# Changing a minibinder side chain by side chain against a nucleotidyltransferase domain

The surface this binder covers is mostly helical, with exposed phenylalanines and isoleucine bordered by lysines. It belongs to a nucleotidyltransferase domain-containing protein from the Patescibacteria group, and an 86-residue minibinder lays its β-strands across it.

Target sequence, possibly one domain of the protein: MEIIAEQKLSVAKVAKKFKLKLILIFGSFASGKQRKGSDLDVAILGLKGISFNEEIKIAGELSLIFSKNVDISVLNTANPLLTFQASKNSILLYGNKEDFFKFKIYAFSRYNDYAPYFLMERDLNKKIINSYASR

Starting binder: SLEVYNSDGESVEVDSDGNIRKLNISKNVELFFQTRDGKLVVVEVEGKDLEVLVRDGDKEVFVEAEVEENIDESVVRAVEEAKRQL

Folding the sequences together gives this model.
Amino acid sequence: MEIIAEQKLSVAKVAKKFKLKLILIFGSFASGKQRKGSDLDVAILGLKGISFNEEIKIAGELSLIFSKNVDISVLNTANPLLTFQASKNSILLYGNKEDFFKFKIYAFSRYNDYAPYFLMERDLNKKIINSYASR
Amino acid sequence: SLEVYNSDGESVEVDSDGNIRKLNISKNVELFFQTRDGKLVVVEVEGKDLEVLVRDGDKEVFVEAEVEENIDESVVRAVEEAKRQL
């Protein structure tokens, strides 16, 4: 997804107005698999909690900036799966890189802690992949 | 040693001390892995931009670098630098 300088400036104003630490694009637009009419999946991390009214206002302002329907995920209260999905291969729309990577590690750590059976399945899959990749 | 893969077949192999033994990546890659001693690592390569964060307990170190001639060596160097700064 290509984002122009005017849009980045407008996004930064929204982020400062609502005290957001990170604004990320994830889902189909981040992976390049979007279809005609796809909603723009946006994740936000506030410096503090984000109210429902604020969430609606942020979605509206971002929708105007991008001329798309925006689907907001609030990372402050997201479950571990959504948090990790928002961190993987996402586009940093607003925020500094270090905070973004701190968020990625937090998301990864939380996902691993929450999915003990995932660790067991990962070990099995890794054994199979190690046999293949060790060539 | 322990080898971690993403869905595109990119991988990292780490030993029990968290040292990278082998790396098989292409450009524009993101890898998440945990060393056996519990350090968490995220690596992102996009073009020539290389970012690494390593977490050990409450300590986190972020390193920014450029990919030089060898992507694998550049990533190993950045991860080792991040671990050194912990």

The structures and binding outcomes described here all come from computational prediction, and none has been measured.

## Design 1: Val4→Glu and Arg55→Tyr

Combining Val4→Glu in strand 1 with Arg55→Tyr in strand 6 gives a large predicted loss against the starting binder. Val4 has no consistent target contact, while Arg55 rests on the target's Ile105 and hydrogen-bonds to its Ser109. The variant cannot be placed reliably. Losing arginine's flexible reach is a plausible cause, but the two changes are not separated.

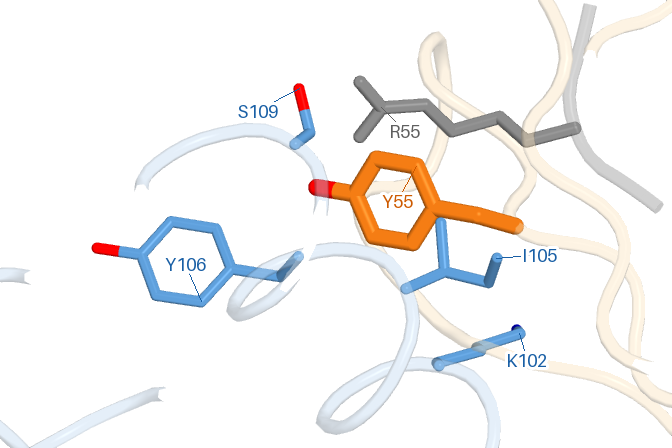
Arg55→Tyr overlaid on the earlier pose near target Ile105 and Ser109, with the old side chain gray, the new one orange and target residues blue. These views use one predicted model apiece and draw its polar contacts as dashes; the text follows the consensus of the predictions, so the two can differ.

## Design 2: Leu2→Trp and Phe32→Ile

With Leu2→Trp in strand 1 and Phe32→Ile in strand 4, the design scores far below the start. Leu2 makes no lasting contact, but Phe32 nestles among target Phe84, Lys104 and Phe108. No dependable binding pose emerges afterward. Isoleucine may be a poor substitute for a flat ring between aromatic neighbors, though the tryptophan could also contribute.

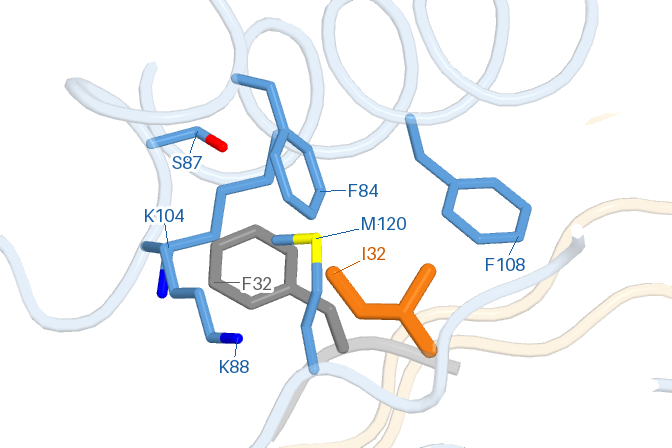
Phe32→Ile beside target Phe84, Lys88, Lys104 and Phe108.

## Design 3: Leu53→Met

The predicted effect of Leu53→Met in strand 6 is positive, making this the best design so far. Both side chains lie against target Phe101, Lys102 and Ile105, and the binder shifts its position. Since the partners are the same, the unbranched, flexible methionine may simply fit them better.

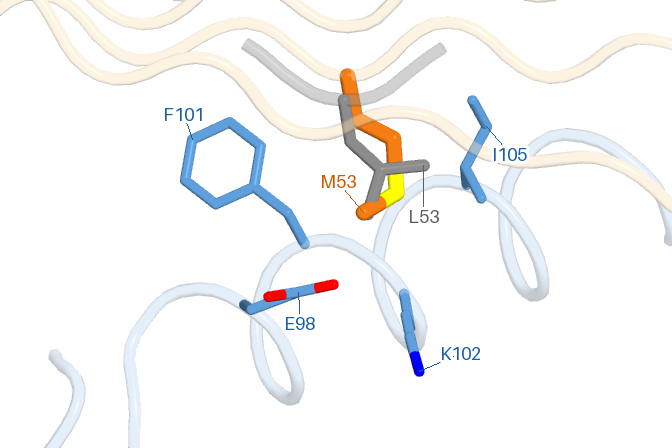
Leu53→Met with target Glu98, Phe101, Lys102 and Ile105.

## Design 4: Glu60→Asp

Glu60→Asp in strand 7 is expected to reduce affinity relative to the Met53 design. Glutamate grazes target Lys102 and Ile105, whereas aspartate, in a shifted pose, brushes only Lys102. The charge is unchanged, which suggests that reach matters here.

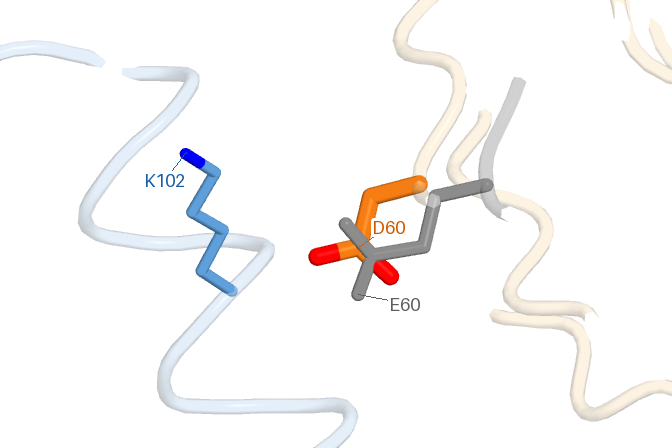
Glu60→Asp near target Lys102, with the old binder overlaid on the new pose.

## Design 5: Val4→Arg and Glu44→Leu

Val4→Arg in strand 1 plus Glu44→Leu in strand 5 scores about level with the best design so far, so the pair is not kept. Val4 by now touches target Ile128, a contact arginine loses as the binder moves. Leu44 meets target Phe101, as glutamate does. Both changes could be neutral, or their effects could cancel.

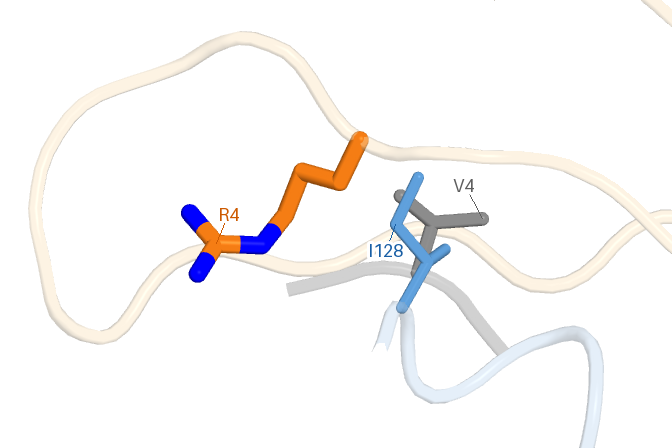
Val4→Arg near target Ile128, with the old binder superimposed on the new pose.

## Design 6: Val29→Gly and Glu44→Leu

Pairing Val29→Gly in strand 4 with Glu44→Leu brings a predicted gain, and both are carried forward alongside Met53. Position 29 has no steady target contact before or after, and position 44 stays on target Phe101. The pose adjusts, and binder Glu46 gains a salt bridge to target Lys97.

Leucine is a natural partner for a nonpolar ring, and glycine might let the sheet settle differently. Neither change is tested alone, however, so the gain belongs to the pair.

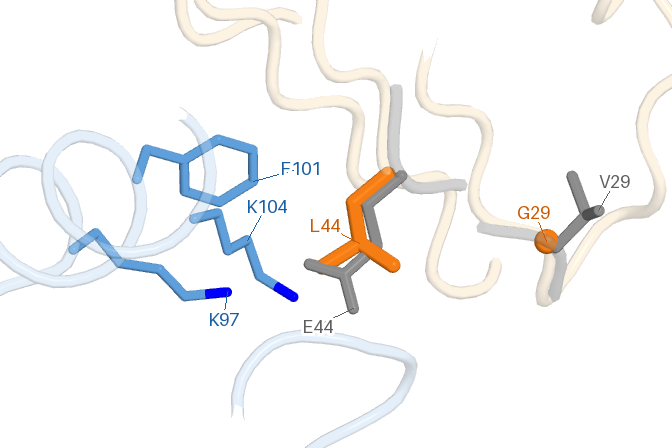
Glu44→Leu and Val29→Gly, shown with target Lys97, Phe101 and Lys104.

## Design 7: Arg55→Trp

Arg55→Trp has a strongly negative predicted effect. Arginine offers its aliphatic stem to target Ile105 and its polar tip to Ser109, while the tryptophan variant finds no convincing placement. A rigid, bulky ring probably cannot do both jobs, a reading that also fits the tyrosine in design 1.

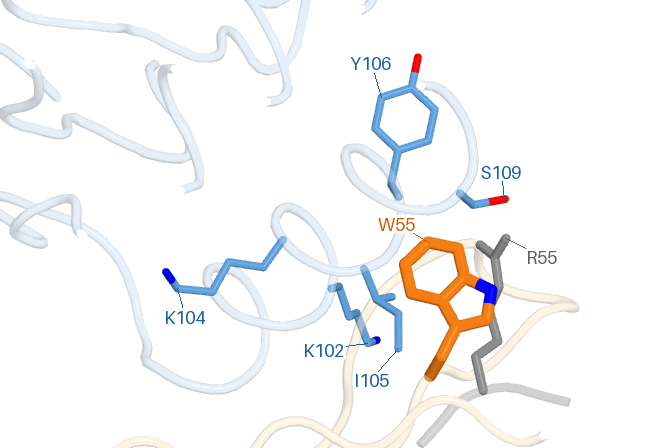
Arg55→Trp overlaid on the earlier pose, near target Ile105, Tyr106 and Ser109.

## Design 8: Glu69→Ser

The loop change Glu69→Ser leaves predicted binding essentially unchanged and is not adopted. Neither residue consistently touches the target, which fits the neutral result.

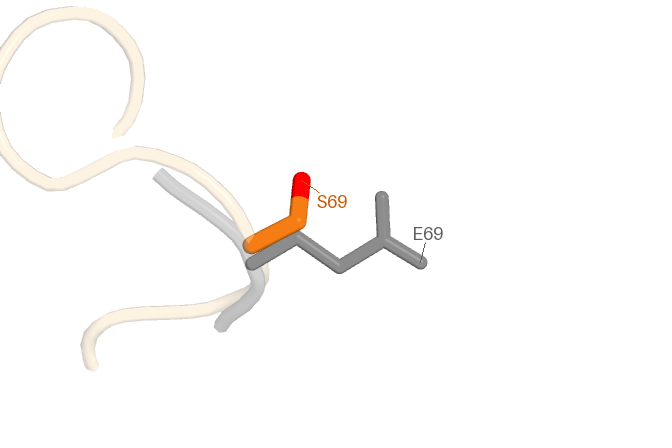
Glu69→Ser, with no target residue near enough to draw.

## Design 9: Arg36→Pro

The loop change Arg36→Pro is expected to enhance affinity, and it joins the best design so far. Neither arginine nor proline makes a steady target contact, so contacts do not explain the gain. Proline restricts the backbone and might stiffen the loop between strands 4 and 5.

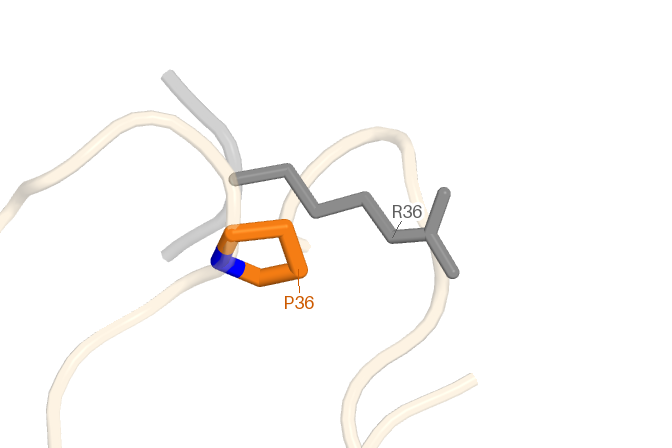
Arg36→Pro, with no target residue within drawing range.

## Design 10: Val41→Gln

Val41→Gln in strand 5 scores far below the Pro36 design. Valine only skims target Ile105 and Phe108. Glutamine presses against Phe101 and Ile105, but with the binder in a different pose. Replacing a β-branched, strand-favoring residue may disturb the sheet, and closer contact at one position need not mean a better interface.

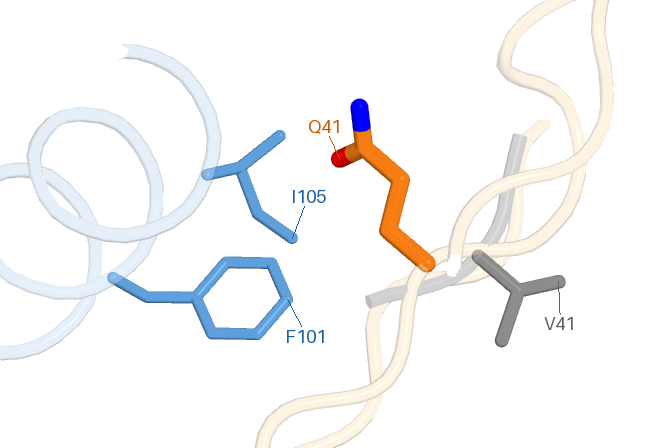
Val41→Gln by target Phe101 and Ile105, with the old binder overlaid on the new pose.

## Design 11: Met53→Tyr

Met53→Tyr produces a large predicted loss. Tyrosine keeps methionine's target partners, Phe101, Lys102 and Ile105, while the salt bridge to target Lys97 passes from binder Glu46 to Glu64. Leucine, methionine and tyrosine all reach the same three residues, so shape probably decides, and the ring may be too bulky or rigid.

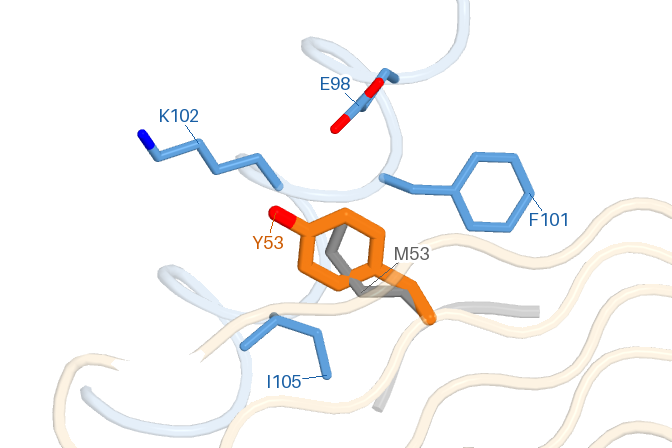
Met53→Tyr among target Glu98, Phe101, Lys102 and Ile105.

## Design 12: Phe32→Asn

For Phe32→Asn, the predicted effect is negative. The phenyl ring contacts target Phe84, Lys88, Lys104 and Phe108, and asparagine retains only Phe108. The binder also shifts and loses its Glu46 salt bridge to target Lys97. A small polar amide apparently cannot cover this patch of rings and lysine stems.

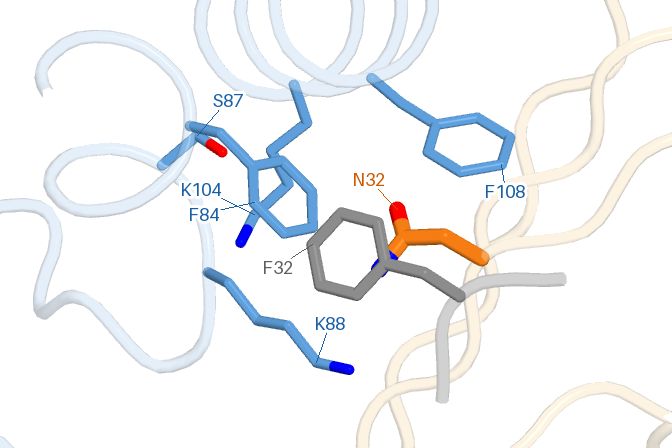
Phe32→Asn with target Phe84, Lys88, Lys104 and Phe108.

## Design 13: Glu13→Arg and Glu46→Leu

Together, Glu13→Arg in strand 2 and Glu46→Leu in strand 5 are expected to reduce affinity sharply. Position 13 has no regular target contact in either form. Leu46 gives up the salt bridge to target Lys97 and finds no new partner, while binder Glu64 pairs with that lysine instead. The replacement bridge may be a poor substitute, though the charge reversal at position 13 could also matter.

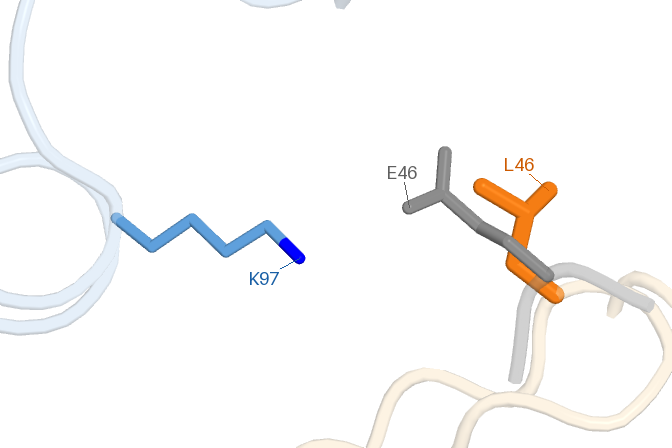
Glu46→Leu next to target Lys97.

## Design 14: Glu60→Arg

A large predicted loss follows from Glu60→Arg. Glutamate makes only glancing contact with target Lys102 and Ile105, yet the arginine variant has no reliable pose. Repulsion from Lys102 is a reasonable guess. Taken with design 4, this suggests that both glutamate's charge and its length suit the site.

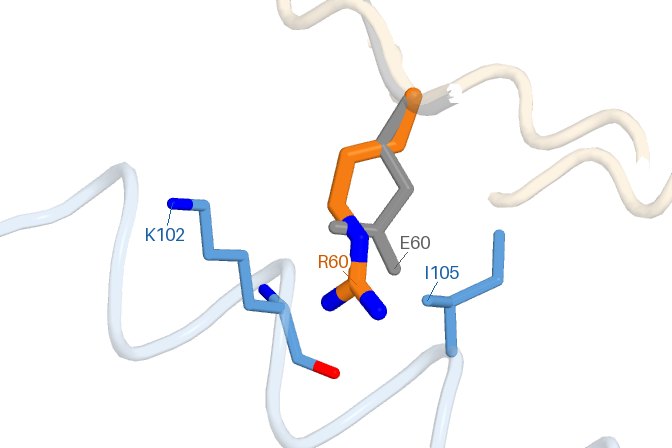
Arg replacing Glu60, overlaid on the earlier pose near target Lys102 and Ile105.

## Design 15: Phe62→Asp

Phe62→Asp in strand 7 scores far below the best design so far. Phenylalanine lies across target Lys97, Glu98 and Phe101, and with aspartate the binder's placement becomes uncertain. The change removes a broad nonpolar surface and would put a negative charge near Glu98, either of which could be responsible.

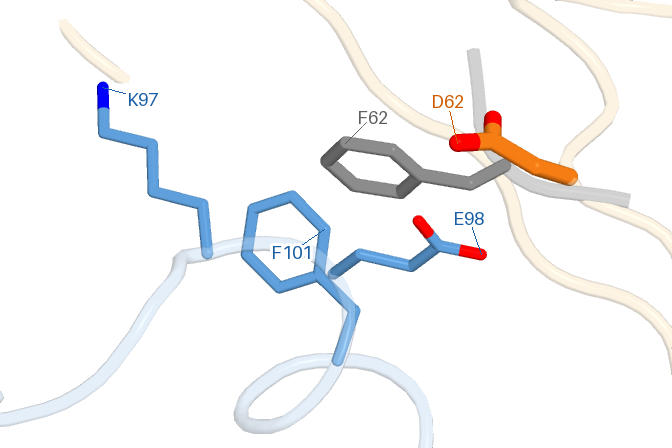
Phe62→Asp beside target Lys97, Glu98 and Phe101.

## Design 16: Glu46→Phe and Phe62→Tyr

The joint predicted effect of Glu46→Phe and Phe62→Tyr is strongly negative. Phe46 loses the bridge to target Lys97 without gaining a steady contact, and Tyr62 trades phenylalanine's packing for a light touch on target Phe101 and Lys102. Elsewhere, binder Val42 leaves target Lys104 and binder Arg55 loses its hydrogen bond to Ser109, although binder Ser7 gains one to target Lys88. The disruption is widespread and cannot be assigned to either change alone.

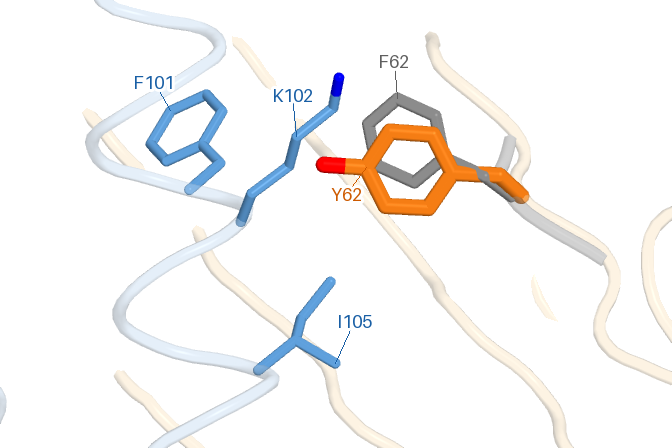
Phe62→Tyr near target Phe101, Lys102 and Ile105, with the old binder overlaid on the new pose.

## The final design

The best overall is design 9, which carries Val29→Gly, Arg36→Pro, Glu44→Leu and Leu53→Met. It scores far above the starting binder, and its interface is predicted with confidence.

Final binder: SLEVYNSDGESVEVDSDGNIRKLNISKNGELFFQTPDGKLVVVLVEGKDLEVMVRDGDKEVFVEAEVEENIDESVVRAVEEAKRQL

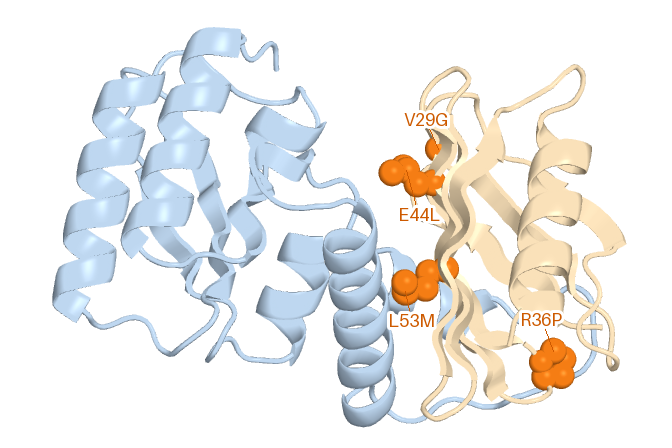
The whole final complex, with the target pale blue, the binder pale orange and side chains that differ from the start as orange spheres.

## What this target wants from a binder

The predictions favor a sheet with a nonpolar center covering target Phe101, Ile105 and Phe108. Binder Leu40, Val42, Leu44 and Met53 supply it, with flexible methionine preferred over leucine or tyrosine at position 53. Phenylalanines are favored on either side, with binder Phe32 against target Phe84 and Phe108, and binder Phe62 across target Lys97, Glu98 and Phe101.

Around that center, the favored design answers the target's lysines with glutamates. Binder Glu30 pairs with Lys104 and hydrogen-bonds to the target's Asn89 backbone, Glu46 and Glu51 pair with Lys97, and Glu60 sits near Lys102. Binder Arg55 provides a long side chain that spans target Ile105 and Ser109. Away from the contacts, the predictions favor Pro36, as well as Gly29 when it comes with Leu44.

On the binder, the predictions argue against aromatic rings at positions 53 and 55, small polar residues at 32 and 62, glutamine at 41, and a shorter or positive side chain at 60. Keeping Glu46 also looks prudent, although it is only ever replaced alongside another change.